# Shaping an antibody interface against a histidine kinase

The target is a histidine kinase from *Bacillus taeanensis*, possibly a single domain of it, and the binder is an antibody Fv.

Target sequence: MEQLQEWKDAVYPALLSKAEEFHLLGYGRVTTNEVWNCVMAKLERKNEEYMLHQFINVILRMSVNEYMNWLTIKAYQAPGLFIGDQAT

Starting binder: VH: QVQLVESGGGVVQPGRSLRLSCAASGFTFSSYSMHWVRQAPGKGLEWVAIIMSITNKKYYADSVKGRFTISRDNSKNTLHLQMNSLRAEDTAIYYCARWRSYPTDDDYDYDKDVWGQGTTVTVSS VL: QSVLTQPPSVSEAPRQRVTISCSGSSSNIGSYEVNWYQQFPGKAPKLLIYYDNNRPSGVSDRFSGSKSGTSASLAISGLQSEDEAYYYCAAWDQSLFRWVFGGGTKLTVL

Folding the sequences together gives this model.
Amino acid sequence: MEQLQEWKDAVYPALLSKAEEFHLLGYGRVTTNEVWNCVMAKLERKNEEYMLHQFINVILRMSVNEYMNWLTIKAYQAPGLFIGDQAT
Amino acid sequence: QVQLVESGGGVVQPGRSLRLSCAASGFTFSSYSMHWVRQAPGKGLEWVAIIMSITNKKYYADSVKGRFTISRDNSKNTLHLQMNSLRAEDTAIYYCARWRSYPTDDDYDYDKDVWGQGTTVTVSS
Amino acid sequence: QSVLTQPPSVSEAPRQRVTISCSGSSSNIGSYEVNWYQQFPGKAPKLLIYYDNNRPSGVSDRFSGSKSGTSASLAISGLQSEDEAYYYCAAWDQSLFRWVFGGGTKLTVL
Repeated sequence: MEQLQEWKDAVYPALLSKAEEFHLLGYGRVTTNEVWNCVMAKLERKNEEYMLHQFINVILRMSVNEYMNWLTIKAYQAPGLFIGDQAT
Repeated sequence: QVQLVESGGGVVQPGRSLRLSCAASGFTFSSYSMHWVRQAPGKGLEWVAIIMSITNKKYYADSVKGRFTISRDNSKNTLHLQMNSLRAEDTAIYYCARWRSYPTDDDYDYDKDVWGQGTTVTVSS
Repeated sequence: QSVLTQPPSVSEAPRQRVTISCSGSSSNIGSYEVNWYQQFPGKAPKLLIYYDNNRPSGVSDRFSGSKSGTSASLAISGLQSEDEAYYYCAAWDQSLFRWVFGGGTKLTVL
């Protein structure tokens, strides 16, 4: 994951393109940092090494549904979700 | 307190130009992509254009491409629509709009659209 | 002429439930979220439902949305005379590369 952090500047055009896609889809203030954080959270769970082009493809293929799901999970984690999920 | 106010509508002849303005207040204008949407008399809504908050990239409906230009001035919290080569079918109420976002500390009405009251453009001989 | 198809009008008695349909295609409703707007005569549209079934703050829980395949529905329960308005569905259309709206449905409360 530290490797991917070092590529943030290199992939900035892809982050920008994705953020603007979300603006077109009705999410009028999504930032490149928010897109970055979502992608990093997805890739940290896999704990794999990536080539730069694979990382760019993950960014460009991310859907607004995936982003919205990530925001929903993140919001519930702050106040807690429910006991069943905490046990797993 | 979040508000959008359009101005600059009027009656013009076909082929003429008109410039619409939209004054924003009560929110961080520079953070939002902004839209124009129009409604012809007795008709439904038609999306016209967007300008992106980050890059100022602009996208237009096919019906207005090459004739209309969306722009913004973040220092004055204003959105503009320059309308050239106007046609009778451009006759409509023009709304500026900010679409909803996520909860943040700097935008109390994050989950609401904000629309102005509209400004009327009439293109007739 | 509208890319999204809505009935031109619906009517129902007070306190009853009505649904308003919205039919699209795979390039819009089939792939993207549906918003619903309420518009009173002489007023700007107001967002009523976003992302298929979410209500903005201040919108009554009498309004709900649903989506299946390439179609969406707005449901209004406990009808009141104040609900008389035009209702529009909207979605992004990737094929046309623009937002598309339904033709609007006039709701009459009998």

Binder residues carry H: for the heavy chain or L: for the light chain, and target residues have no prefix. Numbering is sequential along each chain.

The site is a loop, G26 to V30, and the helices beside it. CDR-H3 follows the loop and reaches Y67, M68 and L71. CDR-H2 faces L16, E20, H23 and L24, while the light chain covers L24, L25 and M68. All structures here are modeled, so every effect on binding is a prediction, not a measurement. Each mutant is built on, and compared with, the baseline: the best design so far.

## 1. H:R100→Y and H:Y102→F

H:R100 lies against Y27 and shares a backbone hydrogen bond with G28. H:Y102 sits among Y27, V30, Y67, M68 and L71. The pair ranks far better and becomes the baseline.

H:Y100 adds contact with G26, and H:F102 adds F22 and V64. A largely nonpolar pocket plausibly prefers a ring with no hydroxyl to bury, although this mutant cannot separate the two substitutions.

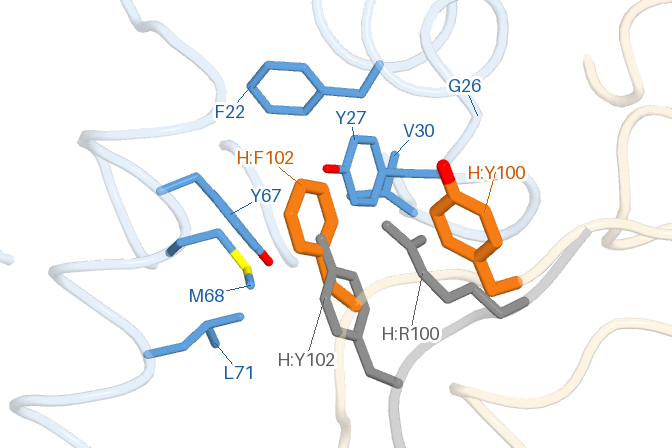
H:R100→Y and H:Y102→F near F22, G26, Y27 and Y67, with old side chains gray, new ones orange and target residues blue. Dashes in these pictures mark polar contacts in a single prediction; a bond that most other predictions lack is treated as absent in the text.

## 2. L:Y51→T

In CDR-L2, L:Y51 touches V64 and M68 and hydrogen-bonds to N65. Threonine is predicted to be tolerated, and the baseline stays. It hydrogen-bonds to Y27 instead, which may offset losing the ring's contacts.

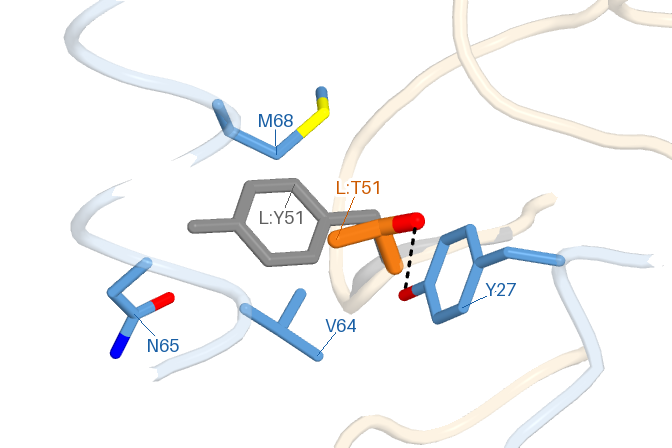
L:Y51→T with Y27, V64, N65 and M68.

## 3. H:Y59→F

H:Y59, in CDR-H2, rests on L24. The mutant ranks about the same and is not kept. Phenylalanine also covers L24, suggesting that this contact does not need the hydroxyl.

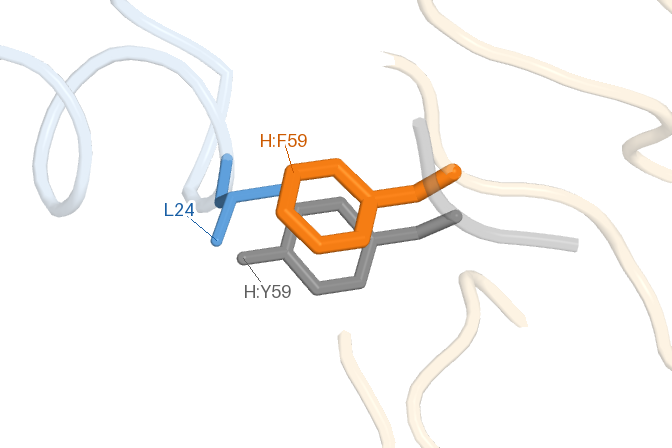
H:Y59→F beside L24.

## 4. H:Y100→T

H:Y100 lies over G26 and Y27, with its backbone bonded to G28. The ranking hardly moves, so tyrosine stays. Threonine gives up the packing but retains the backbone bond, so a large ring appears dispensable here.

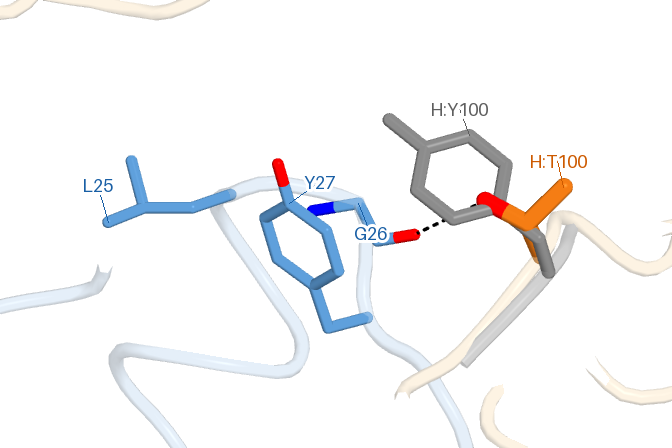
H:Y100→T beside L25, G26 and Y27.

## 5. H:T55→Y and H:P103→V

H:T55 touches L16 and hydrogen-bonds to E20, while H:P103 meets L71. Together the substitutions are predicted to be severely damaging.

The mutant cannot be placed reliably on the target, so its contacts offer no explanation. Crowding by tyrosine and a looser CDR-H3 without proline are both possibilities.

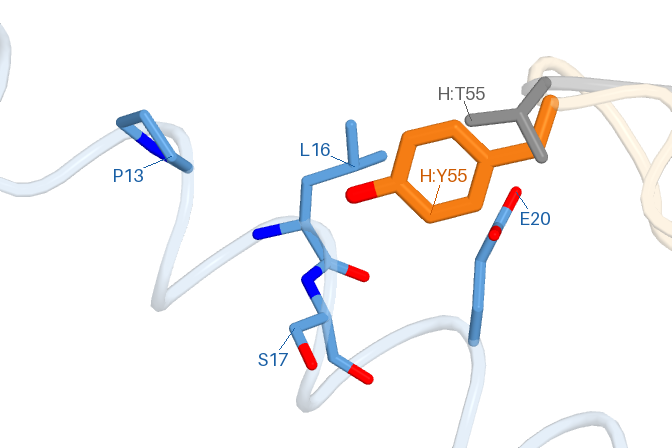
H:T55→Y near L16, S17 and E20, with the mutant overlaid on the baseline pose.

## 6. H:K57→A, H:Y100→R, H:S101→L and H:D105→P

H:K57 grazes E20, H:Y100 follows G26 to G28, and H:S101 hydrogen-bonds to the backbone of R29 and V30. H:D105 has no lasting contact. This combination ranks far worse.

The binder shifts, none of the new residues engages the target consistently, and H:D107 loses its salt bridge to R29. Leucine cannot reproduce serine's side-chain hydrogen bonding and proline restricts the backbone, so either might unsettle CDR-H3.

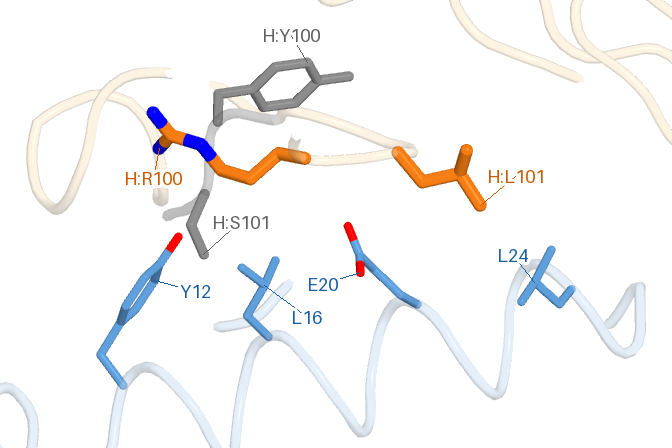
H:Y100→R and H:S101→L with Y12, L16, E20 and L24, the baseline binder overlaid on the mutant pose.

## 7. H:F102→Y and L:E33→F

H:F102 occupies the nonpolar pocket, and L:E33, in CDR-L1, touches V64. The mutant falls far below the baseline. No dependable pose emerges, so the cause is uncertain: an added hydroxyl and a new ring might crowd the region around V64.

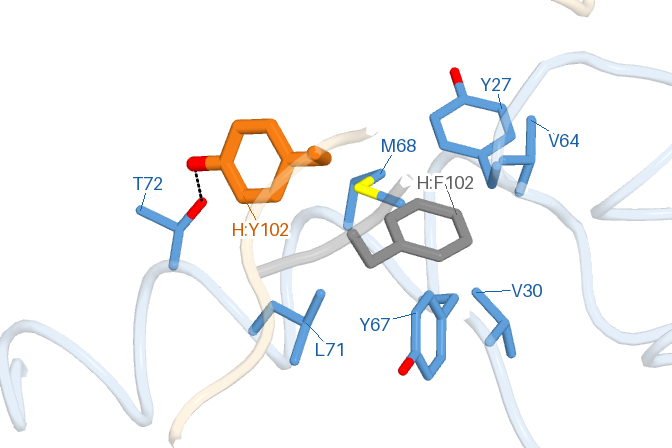
H:F102→Y among Y27, V30, V64, Y67, M68 and L71.

## 8. H:F102→Y and H:Y110→L

The same pocket substitution now accompanies one at H:Y110, a CDR-H3 residue with no regular target contact. The pair is predicted to be strongly damaging.

H:Y102 retains only M68 and L71, and H:S101 lets go of Y27 and R29. The hydroxyl may hinder deep seating of the ring, though H:L110 could also reshape the loop.

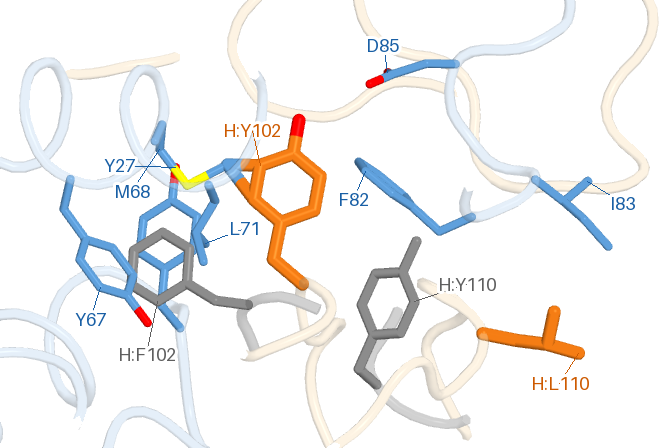
H:F102→Y and H:Y110→L with Y27, Y67, M68 and L71.

## 9. H:F102→L, L:Y32→F, L:E33→M and L:S57→Y

H:F102 fills the pocket, L:Y32 touches L25, and L:E33 touches V64. L:S57 has no consistent partner. The result ranks much worse.

H:L102 reaches only Y27, M68 and L71, and the backbone bond from H:Y100 to G28 disappears. L:F32 and L:M33 preserve the earlier contacts. An underfilled pocket is a plausible cause, but the leucine is not tested alone.

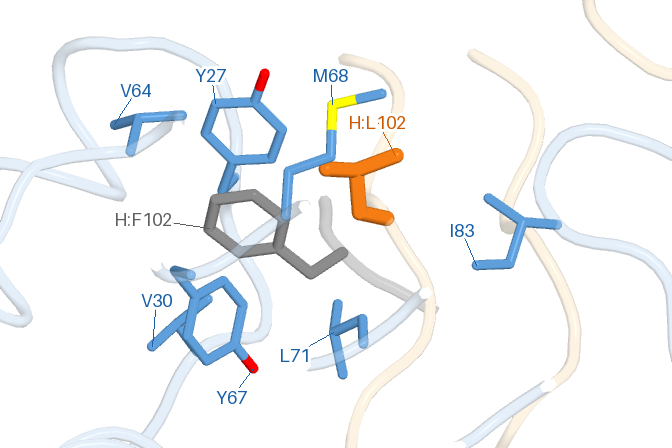
H:F102→L among Y27, V30, V64, Y67, M68 and L71.

## 10. H:S53→T, H:Y100→E, L:Y32→F and L:Y51→P

H:S53 brushes H23, H:Y100 lines the target loop, L:Y32 meets L25, and L:Y51 contacts V64, N65 and M68. Changing all four is predicted to be highly damaging.

In a shifted pose, H:E100 bonds to the backbone of G28 and R29, H:S101 bonds to G26, and H:S33 loses G28. L:P51 only skims Y27. The heavy chain seems to slip out of register with the loop.

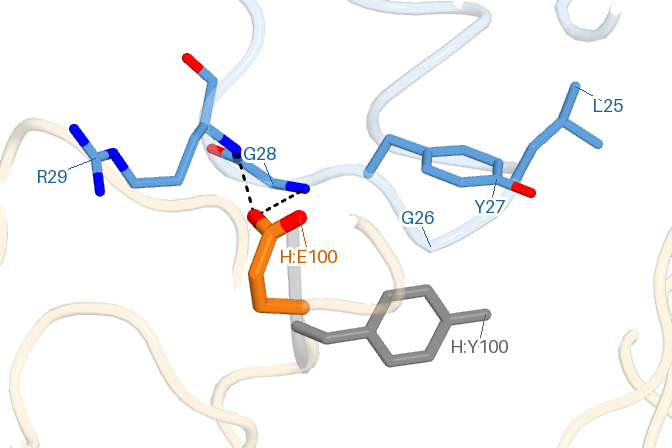
H:Y100→E beside target residues L25 to R29.

## 11. L:Y32→F

Here only L:Y32, which lies against L25, changes. Phenylalanine is predicted to be tolerated and is not adopted. It keeps the L25 contact, so the losses in mutants 9 and 10 probably involve their other substitutions.

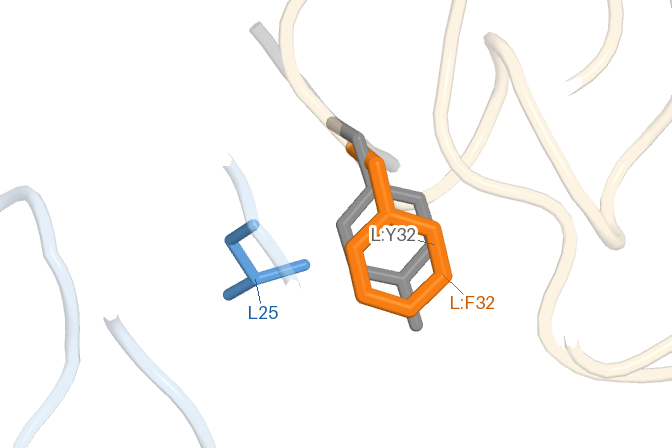
L:Y32→F next to L25.

## 12. H:S33→T, H:S53→Q, L:Y50→F and L:S57→G

H:S33, in CDR-H1, hydrogen-bonds to H23 and the G28 backbone. H:S53 grazes H23, framework residue L:Y50 grazes Y27, and L:S57 makes no stable contact. This mutant ranks far worse.

The pose moves: H:T33 loses both bonds, H:Q53 bonds to G28 instead, and H:F102 loses F22 and V30. Extra bulk near H23 may push the binder out of position.

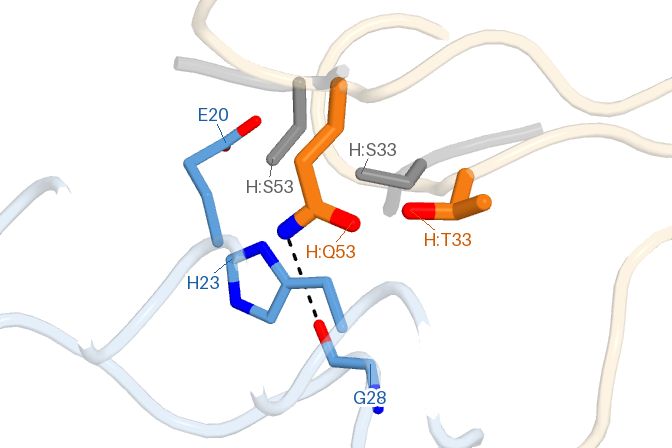
H:S33→T and H:S53→Q near E20, H23 and G28.

## 13. H:M52→L

In CDR-H2, H:M52 spans E20, H23 and L24. Leucine is predicted to be advantageous and enters the baseline.

It touches only E20, but H:I54 gains contact with A19, H:K57 with E20, and H:P103 with I83. The shorter, less flexible side chain may let its neighbors settle against the helix.

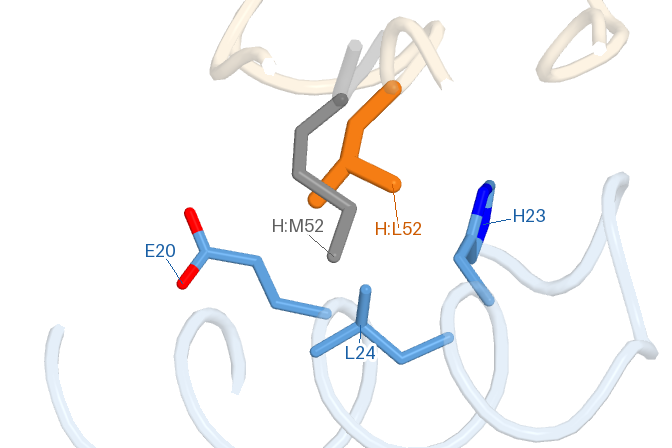
H:M52→L facing E20, H23 and L24.

## 14. H:P103→K

H:P103 now rests against L71, F82 and I83. With lysine, the design ranks far worse. The binder adopts a different pose in which H:K103 finds no steady partner. In this background, proline's rigidity or nonpolar surface may help position CDR-H3.

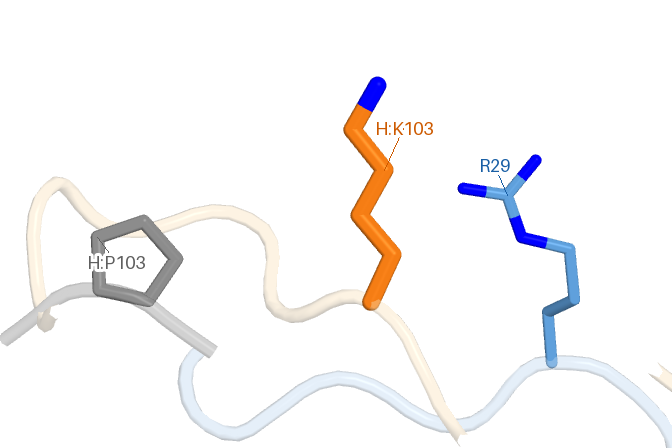
H:P103→K with R29, the baseline binder overlaid on the mutant pose.

## 15. L:Y32→N and L:Y51→T

L:Y32 covers L25, and L:Y51 contacts V64, N65 and M68. The pair ranks about level with the baseline, which stands.

L:N32 still touches L25, L:T51 hydrogen-bonds to Y27, and H:Y100 gains a bond to the L25 backbone. These polar contacts may balance the lost aromatic surface.

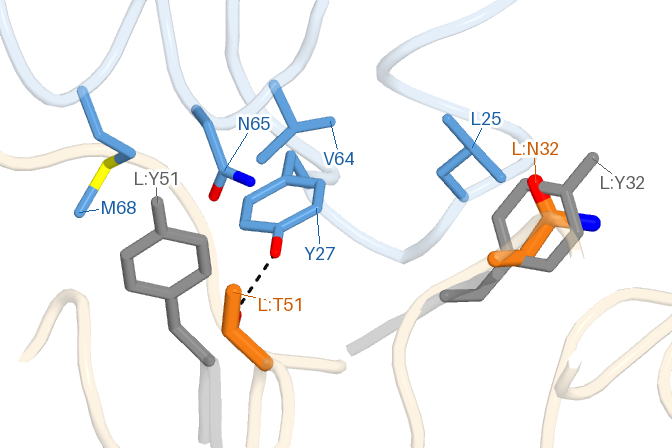
L:Y32→N and L:Y51→T with L25, Y27, V64, N65 and M68.

## 16. H:Y100→R and H:D106→G

H:Y100 runs along G26 to G28, while H:D106 only brushes R29. The substitutions are predicted to be tolerated, and neither is kept.

H:G106 makes no lasting contact, but H:R100 bonds to the G26 backbone and L:E33 to Y27, perhaps compensating for the lost ring. This tolerance of arginine hints that H:F102 matters more in mutant 1.

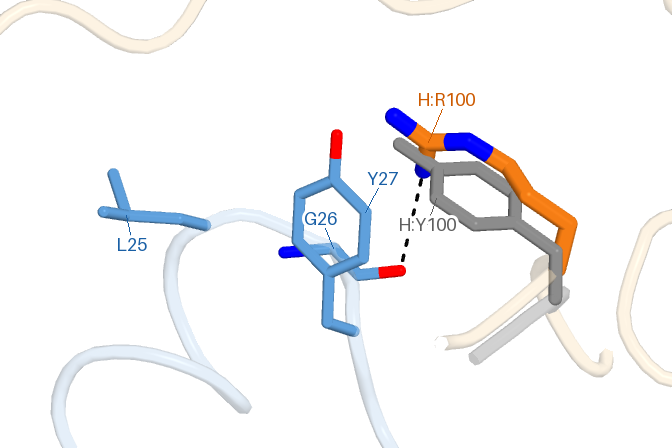
H:Y100→R beside L25, G26 and Y27.

## 17. H:P103→K, L:Y32→N, L:Y51→T and L:N54→Q

H:P103 contacts L71, F82 and I83, and the two tyrosines cover L25 and the helix around N65. L:N54 lightly touches M68, Q86 and A87. The combination ranks better, and all four substitutions pass into the baseline.

L:T51 and L:Q54 both pack against M68, L:T51 bonds to Y27, L:N32 keeps L25, and H:K103 just reaches L71. The remodeled light chain may hold the pose well enough to accommodate a lysine that is damaging alone. The contribution of L:Q54 is not isolated.

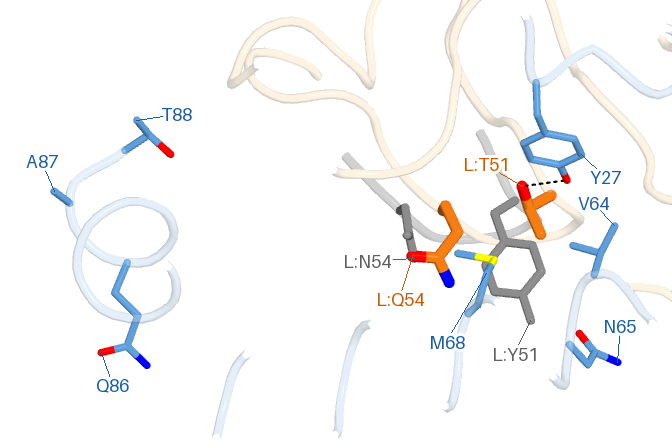
L:Y51→T and L:N54→Q near Y27, N65, M68 and Q86.

## 18. H:L52→M, H:Y100→R, H:K103→P and L:F97→Y

H:L52 touches E20, H:Y100 follows L25 to G28, H:K103 grazes L71, and L:F97, in CDR-L3, rests on L24. The mutant ranks worse and is set aside.

H:M52 and H:P103 make broader contacts, and L:Y97 keeps L24. However, H:R100 bonds to G26 in place of L25 and G28, and L:T51 and L:Q54 both lose M68. That loss, or the return of methionine, may explain the decline.

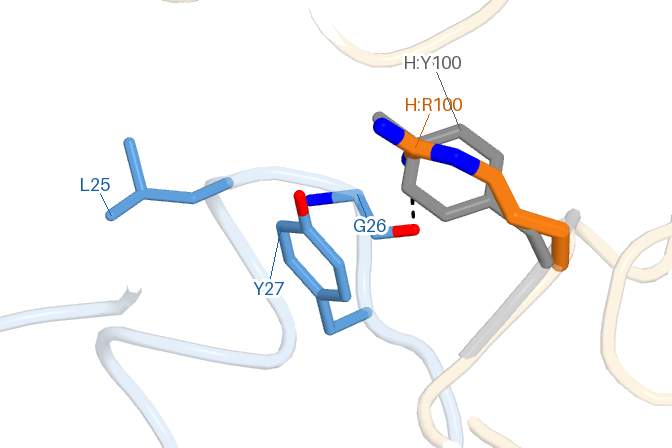
H:Y100→R alongside L25, G26 and Y27.

## What this target wants

Mutant 17, which inherits the substitutions of mutants 1 and 13, is the best design overall. It ranks far better than the start, and its interface is predicted with confidence.

Final binder: VH: QVQLVESGGGVVQPGRSLRLSCAASGFTFSSYSMHWVRQAPGKGLEWVAIILSITNKKYYADSVKGRFTISRDNSKNTLHLQMNSLRAEDTAIYYCARWYSFKTDDDYDYDKDVWGQGTTVTVSS VL: QSVLTQPPSVSEAPRQRVTISCSGSSSNIGSNEVNWYQQFPGKAPKLLIYTDNQRPSGVSDRFSGSKSGTSASLAISGLQSEDEAYYYCAAWDQSLFRWVFGGGTKLTVL

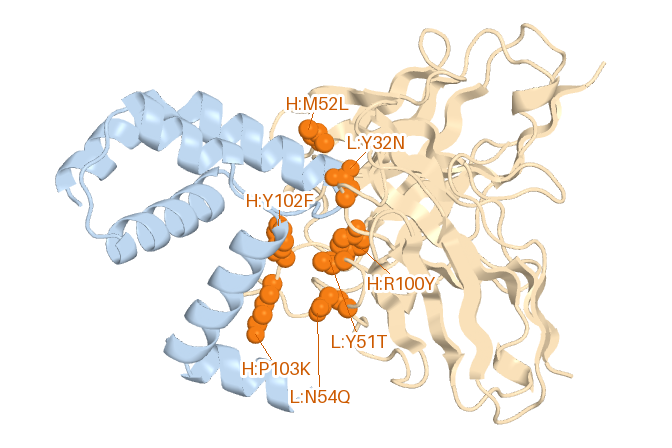
The final complex, with the target pale blue, the binder pale orange and side chains that differ from the start as orange spheres.

The predictions favor phenylalanine at H:102, seated among F22, Y27, V30, V64, Y67, M68 and L71. Every mutant replacing it with tyrosine or leucine ranks far worse, though each carries other substitutions too. They also favor keeping the small hydrogen-bonding residues H:S33, H:T55 and H:S101 against H23, E20 and the target loop. Salt bridges surround this core in the final model: H:K57 with E20, H:D105 with K74, and H:D106 and H:D107 with R29.

Leucine is preferred to methionine at H:52. Aromatic residues, including H:Y59, L:W92 and L:W99, cover L24 and L25, while L:T51 and L:Q54 meet M68. Positions H:100 and L:32 accept several kinds of side chain.

The predictions argue against combinations that add bulk at H:33, H:53 or H:55, or that disturb the hydrogen bonding along G28 and R29. They also disfavor lysine at H:103 without the accompanying light-chain substitutions.